# A minibinder against a barstar domain-containing protein

The binder covers a patch of strands, loops and short helical stretches on a barstar (barnase inhibitor) domain-containing protein from Pseudomonadota. The patch includes an acidic loop with a tyrosine, a strand face bearing aromatic and polar side chains, and a loop rich in glycine and serine.

Target sequence: MRFLSHRSTAPSPDSPFRTAFRGRFTNLLTWQRLDDFWQVLRTHAGDGWYIYAIGLDVPAAPRGAEDVTRFIDAVDVLLRAEHDEDYCGIVYVDDPGNPGFIKIFDPAHLGVSCGFSNNPPMPGWILTRQPPEPVQDNRTLPQNRRRWWQSLWT

Starting binder, a helical design of 68 residues: SLAASMFKNFMKEKEKALKAGKHVEWFESQKEPKKAVLEAIDAEGDETLQLNLLRFFKSAKKLYKKKR

Computed backbone of the complex, before any changes:
Amino acid sequence: MRFLSHRSTAPSPDSPFRTAFRGRFTNLLTWQRLDDFWQVLRTHAGDGWYIYAIGLDVPAAPRGAEDVTRFIDAVDVLLRAEHDEDYCGIVYVDDPGNPGFIKIFDPAHLGVSCGFSNNPPMPGWILTRQPPEPVQDNRTLPQNRRRWWQSLWT
Amino acid sequence: SLAASMFKNFMKEKEKALKAGKHVEWFESQKEPKKAVLEAIDAEGDETLQLNLLRFFKSAKKLYKKKR
């Protein structure tokens, strides 16, 4: 029962962030689509992106272009190393040609692989132009992901 | 949706073959099963379903690799 843990998870009018989070997304199914998208995103890196690692504090301010570019470079390496497949499929974008909201799923935490589950995985990271809000506050970020994240900003 | 029905049937047939000890034969009978699954994912507009299809494909691939 999620509404007992947060008022923002109750059935109430959605904020711009929550509206975008529940919107429609384009799946970047191939590594080529991801490469093409990274090129687009780099041209927008200075547009005021919040970078939100799910499981850590909600970012209070957007990152500058240098930080956005650093995150793109680092997360691309992580995804290719840990999602060792000839396809991507773990990055979702609201509009690849004019991005405003990006979900990146952690290949190590896509959920259990056995049986059917109606509970989708939560993203590992969100990049958004909207001030973000807590999406899941019950989970502890794994220590390896916390260290990886901290290494980007120190 | 069509992609969801296809993958549900795909997973049902995989489980049936596993119980019969014929999962390698089943996987090999899927001419280009990766292509078919990725096309079904690409055709699906529901993010939740796309992720579930991806997870199920990774599970099926693990099973296939164990028998090679």

All structures and effects on binding here are computed, so they are plausible estimates and not measurements. Each mutant carries one change to the binder and is compared with the baseline, the best design so far.

## The target's acidic and glycine-rich loops

The first mutant has alanine in place of Lys34, a helix 2 residue that forms a salt bridge with the target's Asp86 and rests against its Tyr87. The change is predicted to diminish binding, and the starting design remains the baseline. The mutant cannot be placed on the target with confidence. Alanine has neither the charge nor the reach of lysine, which probably costs it a hold on the acidic loop.

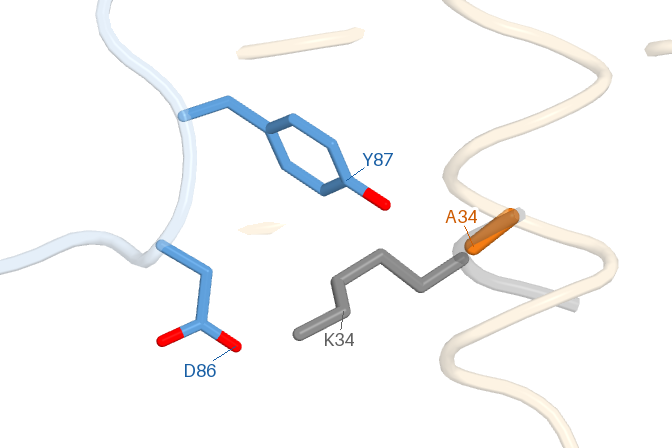
Alanine in place of Lys34, with the old side chain in gray, the new one in orange, and target residues Asp86 and Tyr87 in blue. The close-ups each come from a single predicted structure, whose polar contacts are dashed; the description keeps to bonds found in a majority of the models.

In helix 3, Arg55 hydrogen-bonds to the backbone of the target's Leu110 and lies against that residue and Pro121. Aspartate in place of Arg55 is predicted to boost binding, and it joins the baseline. The aspartate hydrogen-bonds to the target backbone from Gly111 through Gly115 and to the Ser113 side chain, while the binder's Ser59 gains bonds to the same loop. A likely explanation is that the loop's backbone NH groups can gather around a compact carboxylate, whereas the arginine side chain cannot accept their hydrogen bonds.

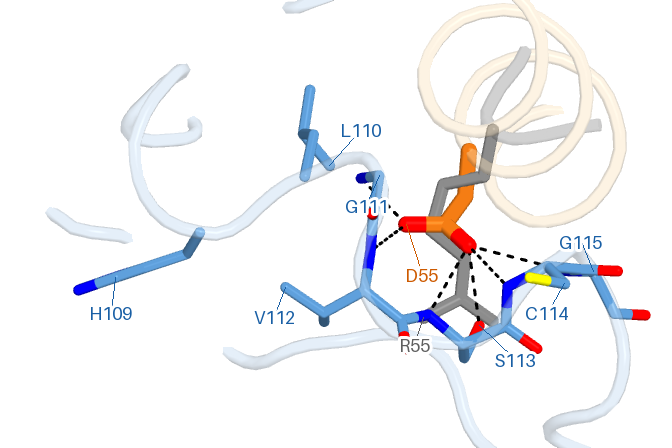
Aspartate in place of Arg55, beside target residues His109 through Gly115.

The next mutant puts tyrosine in place of Lys62, which hydrogen-bonds from helix 3 to the backbone of target Leu110. It is inferior by the score and is set aside. No reliable bound arrangement emerges, so the cause is uncertain, though a bulky, rigid ring may be hard to fit beside this loop.

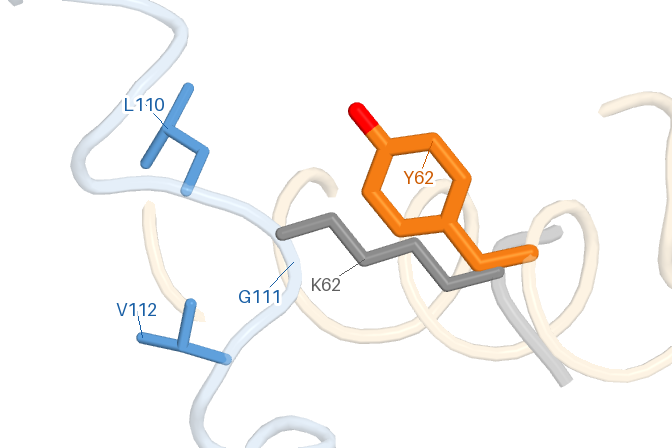
Tyrosine in place of Lys62, near the target's Leu110, Gly111 and Val112.

Leu38, in binder helix 2, sits against the target's Leu29 and Tyr87. Tryptophan in place of Leu38 is predicted to be neutral, so leucine stays. The indole touches the same residues. Elsewhere, the binder's Gln50 gains a hydrogen bond to target Tyr92, while binder Ser59 loses its bonds to the loop backbone. The site seems to have room for a larger hydrophobic group without rewarding it.

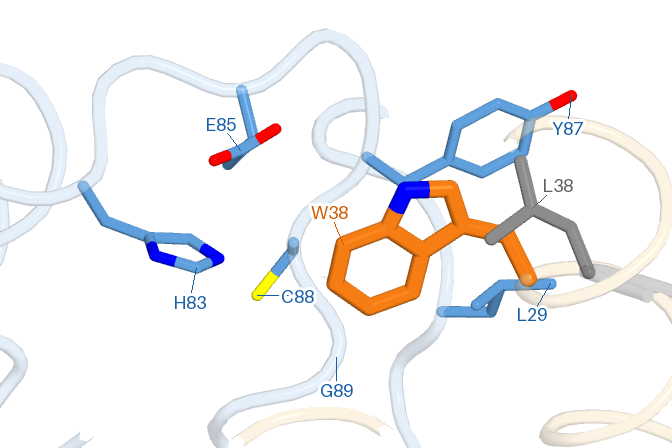
Tryptophan in place of Leu38, among target residues including Leu29, His83 and Tyr87.

With isoleucine in place of Lys62, the binder gives up the amine that bonds to the backbone of target Leu110. The mutant is level with the baseline by the score and is not kept. Isoleucine only grazes the target's Gly111. The lysine's hydrogen bond therefore looks dispensable, which suggests that tyrosine suffers from its size or shape.

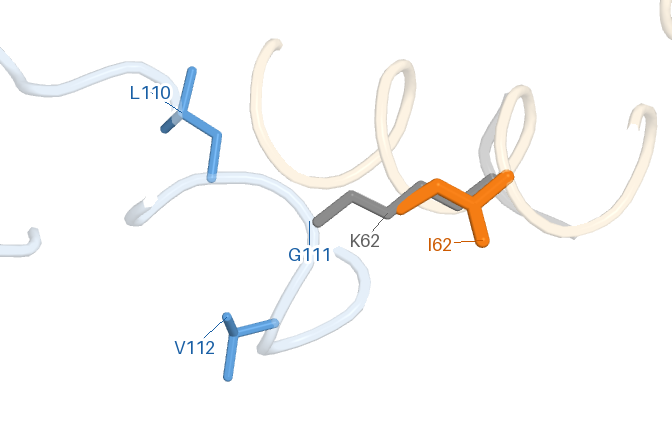
Isoleucine in place of Lys62, with target residues Leu110 through Val112.

## Binder helices 1 and 3 along the glycine-rich loop

Phe7 lies in binder helix 1 and has no consistent contact with the target. Valine in place of Phe7 is predicted to be deleterious, and phenylalanine is retained. The prediction does not settle on a trustworthy complex, and direct contacts do not explain the loss. The ring may support the binder's own fold, a job that the smaller, less helix-friendly valine could do poorly.

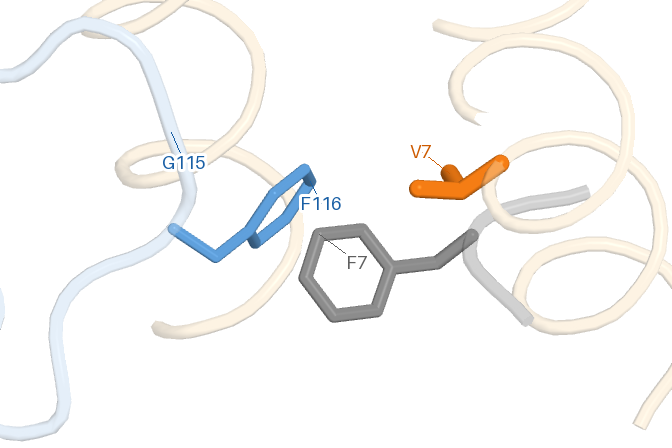
Valine in place of Phe7, shown with the target's Gly115 and Phe116.

One turn along, a mutant has valine in place of Met11, another residue without a lasting target contact. Predicted binding is essentially unchanged, as is the baseline. The valine just brushes the target's Phe116. This position appears to tolerate a short, branched side chain better than position 7 does.

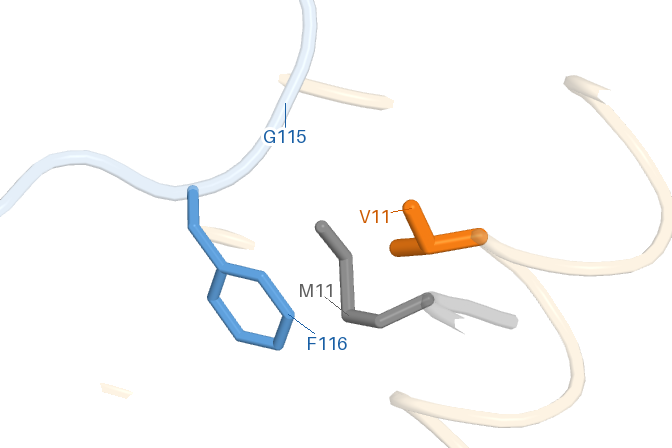
Valine in place of Met11, shown with the target's Gly115 and Phe116.

The binder's Asp55 hydrogen-bonds along the target backbone from Gly111 to Gly115 and to the Ser113 side chain. Phenylalanine in place of Asp55 is predicted to diminish binding and is dropped. The mutant's position on the target is left uncertain. A phenyl ring cannot take over those hydrogen bonds, and it may also crowd the loop.

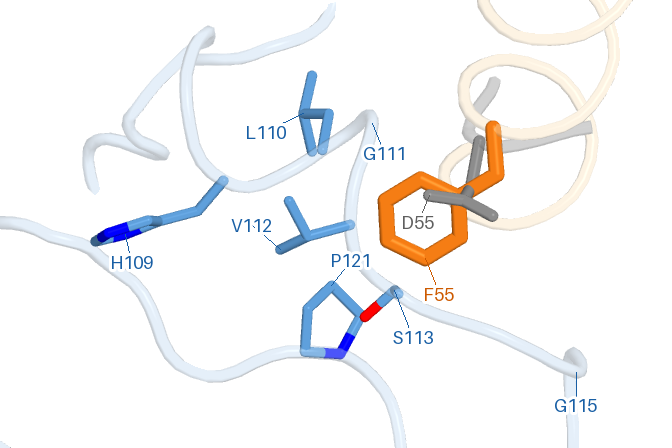
Phenylalanine in place of Asp55, with target residues including Gly111, Ser113 and Pro121.

Leucine in place of Asp55 exchanges the same loop-bonded carboxylate for a nonpolar group of similar branching. By the score this mutant is inferior, so aspartate stays. Again there is no dependable bound structure. Since leucine is much nearer to aspartate in shape, the ranking suggests that the ability to accept hydrogen bonds matters here, something the arginine, phenylalanine and leucine side chains all lack.

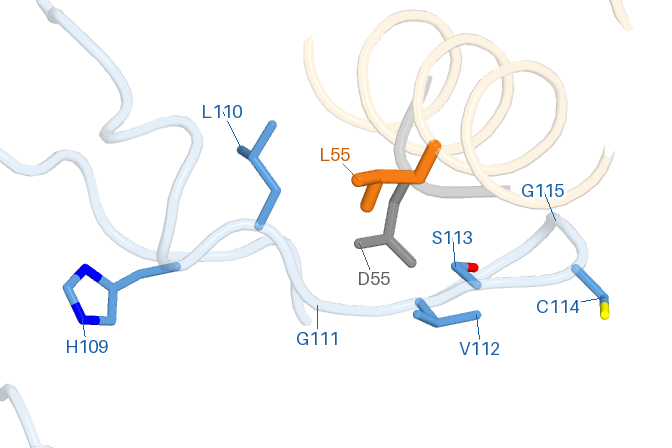
Leucine in place of Asp55, beside target residues His109 through Gly115.

## The strand face and its neighboring loops

Gly45 sits in the binder loop between helices 2 and 3, in faint contact with the target's Arg24. Proline in place of Gly45 is predicted to be neutral and is not carried forward. Proline touches Arg24 just as lightly. Contacts appear elsewhere, including binder Phe7 with target Gly115, but a stiffer connecting loop seems to offer no net advantage.

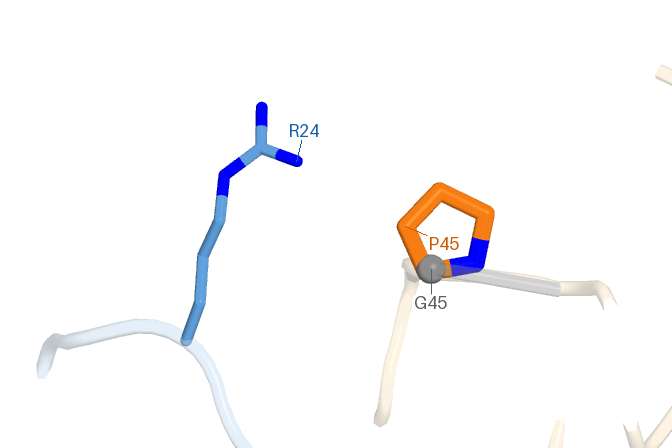
Proline in place of Gly45, near the target's Arg24.

Early in helix 3, the binder's Gln50 leans on Asn27 in a target strand. Methionine in place of Gln50 is predicted to boost binding greatly, and this mutant becomes the baseline. The methionine settles against target Leu29, and the binder's Asp42 gains a hydrogen bond to Asn27. Some contacts go, including that of binder Leu51 with target Tyr92. Plausibly, the flexible nonpolar chain covers Leu29 better than an amide can, while leaving Asn27 free for a polar partner.

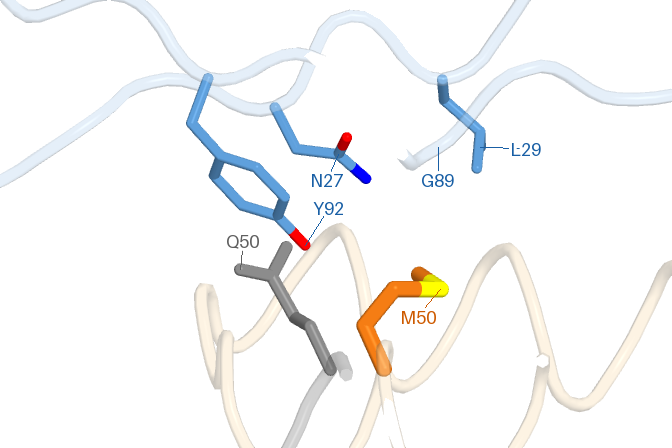
Methionine in place of Gln50, with the target's Asn27, Leu29, Gly89 and Tyr92.

Further along helix 3, a mutant carries asparagine in place of Phe56, whose ring contacts the target's Cys114. It scores about the same as the baseline, which keeps phenylalanine. Asparagine lies against target Gly115 and hydrogen-bonds to its backbone, and the target's Phe116 exchanges contact with binder Met11 for Phe7 and Thr48. The new polar contact may roughly repay the lost nonpolar one.

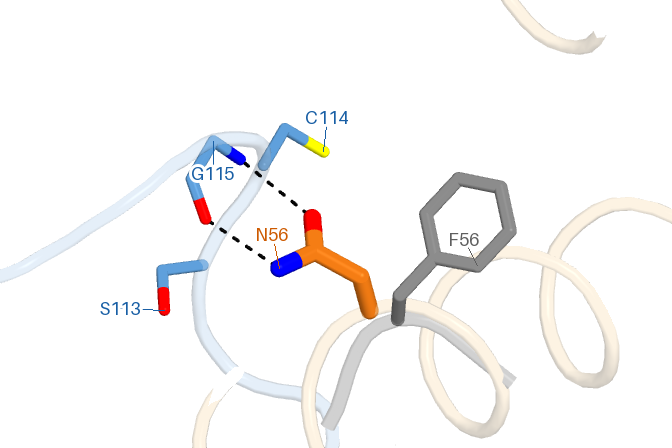
Asparagine in place of Phe56, beside the target's Ser113, Cys114 and Gly115.

Asp42, in binder helix 2, now hydrogen-bonds to the target's Asn27 and touches its Leu29. Methionine in place of Asp42 is predicted to be strongly deleterious and is discarded. The new side chain still reaches Leu29, but the bond to Asn27 is gone, and the binder's Met50 no longer contacts Leu29. The aspartate's polar link may hold the helices where Met50 can pack well.

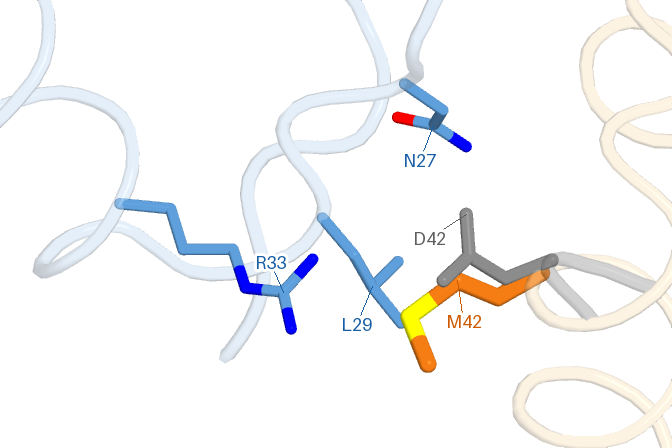
Methionine in place of Asp42, with the target's Asn27, Leu29 and Arg33.

## Binder helices 2 and 3 across the patch

The binder's Lys35 rests against Tyr87 in the target's acidic loop. Tyrosine in place of Lys35 has little predicted effect on binding, and the baseline stands. From helix 2, the new tyrosine contacts and hydrogen-bonds to target Asp86, while binder Asp42 gains a salt bridge with target Arg33. This looks like an even trade between ways of meeting the same loop.

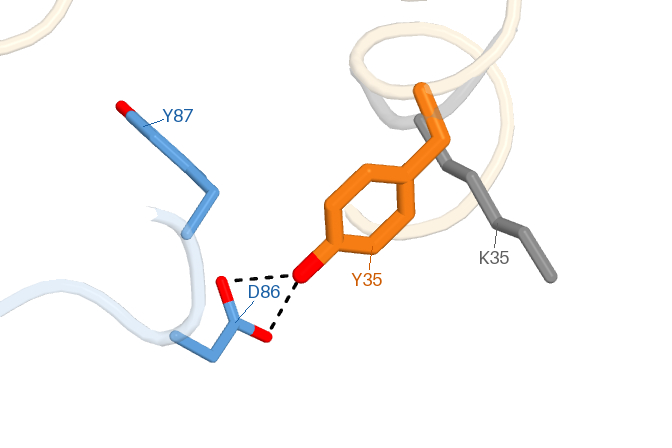
Tyrosine in place of Lys35, next to the target's Asp86 and Tyr87.

Phe57, in binder helix 3, touches target Tyr87 in the starting design but has no stable target contact in the current baseline. Isoleucine in place of Phe57 is predicted to be beneficial and is carried forward. Isoleucine makes only glancing contact with target Glu85, but the salt bridge between binder Lys34 and target Asp86 returns. The benefit may be indirect, with a smaller side chain letting the helices sit better against the acidic loop.

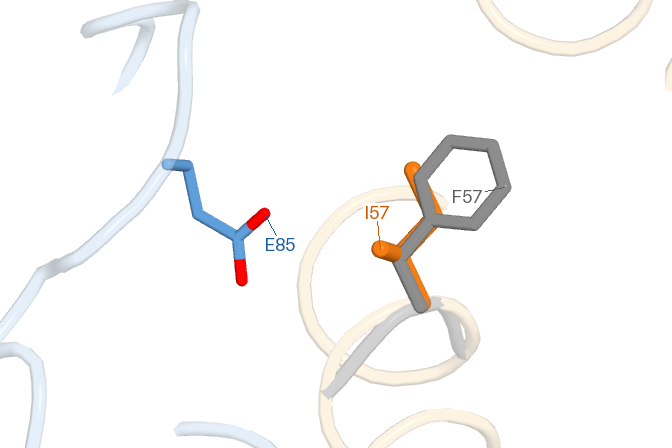
Isoleucine in place of Phe57, near the target's Glu85.

Another helix 3 mutant has phenylalanine in place of Asn52, which only skims the target's Ser117. It is inferior by the score, so asparagine remains. The ring lies against target Asn118 and Pro120, and binder Leu51 reaches target Pro121, but binder Glu47 loses contact with target Phe105. Added packing on the loop may come at the expense of the fit on the strand face.

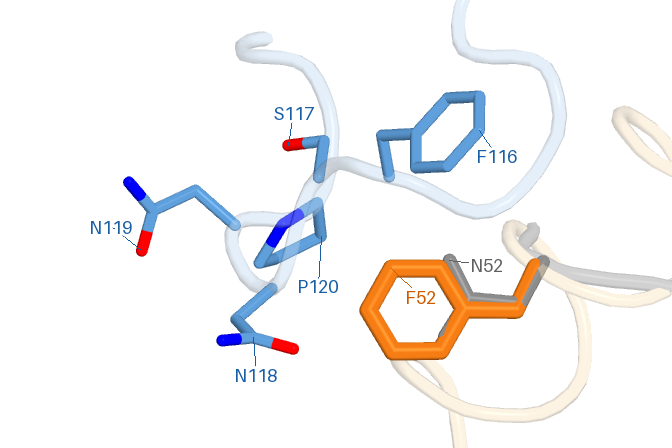
Phenylalanine in place of Asn52, alongside target residues Phe116 through Pro120.

Leucine in place of Asp42 alters the helix 2 residue that bonds to the target's Asn27 and touches its Leu29. Binding is predicted to diminish sharply, and the change is not kept. Leucine contacts both residues but makes no hydrogen bond. The binder's Met50 again parts from Leu29, and its Glu47 from target Phe105. Both nonpolar replacements thus point to a need for a polar partner for Asn27.

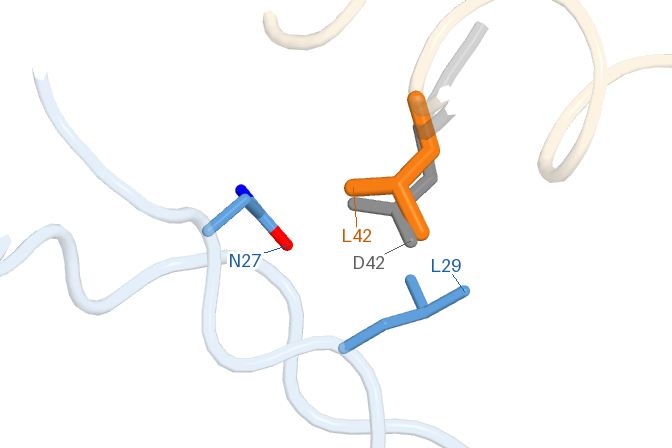
Leucine in place of Asp42, with the target's Asn27 and Leu29.

## The whole interface

The best design has aspartate in place of Arg55, methionine in place of Gln50 and isoleucine in place of Phe57. It is far superior to the start by the score, and its interface is predicted with confidence.

Final sequence: SLAASMFKNFMKEKEKALKAGKHVEWFESQKEPKKAVLEAIDAEGDETLMLNLLDFIKSAKKLYKKKR

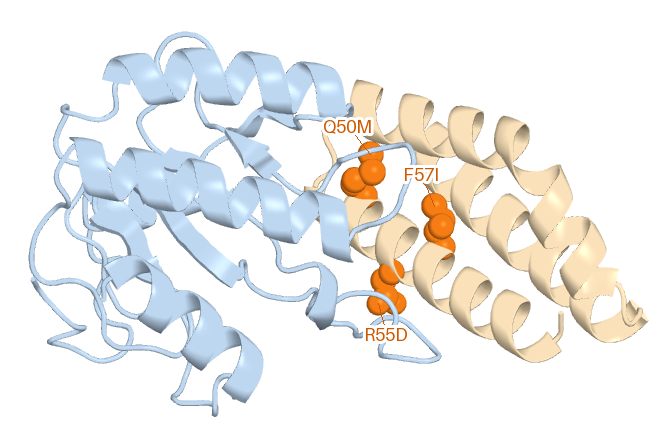
The final complex, with the target in pale blue, the binder in pale orange, and side chains that differ from the start as orange spheres.

The predictions favor an interface carried by binder helices 2 and 3. At position 55 they prefer a small hydrogen-bond acceptor, aspartate, which in the final model bonds to the backbone of target Gly111. Beside the strand face, they favor nonpolar Met50 on the target's Leu29 together with polar Asp42 bonded to the target's Asn27. At the acidic loop, they favor a positive Lys34 opposite target Asp86, and isoleucine over phenylalanine at binder position 57.

The final model also pairs binder Glu47 with target Lys103, binder Lys61 with target Glu85, and binder Leu51 with target Phe105, although no mutant tests these positions. Binder positions 11, 35, 38, 45 and 56 each tolerate the one alternative tried.

The changes to avoid, by these predictions, are nonpolar side chains at binder positions 42 and 55, arginine at 55, aromatic rings at 52 and 62, and trimming Lys34 or Phe7 to a small residue. This target appears to favor a binder that covers its Leu29 with a hydrophobic group while keeping polar partners for its Asn27, its acidic loop and the backbone of its glycine-rich loop.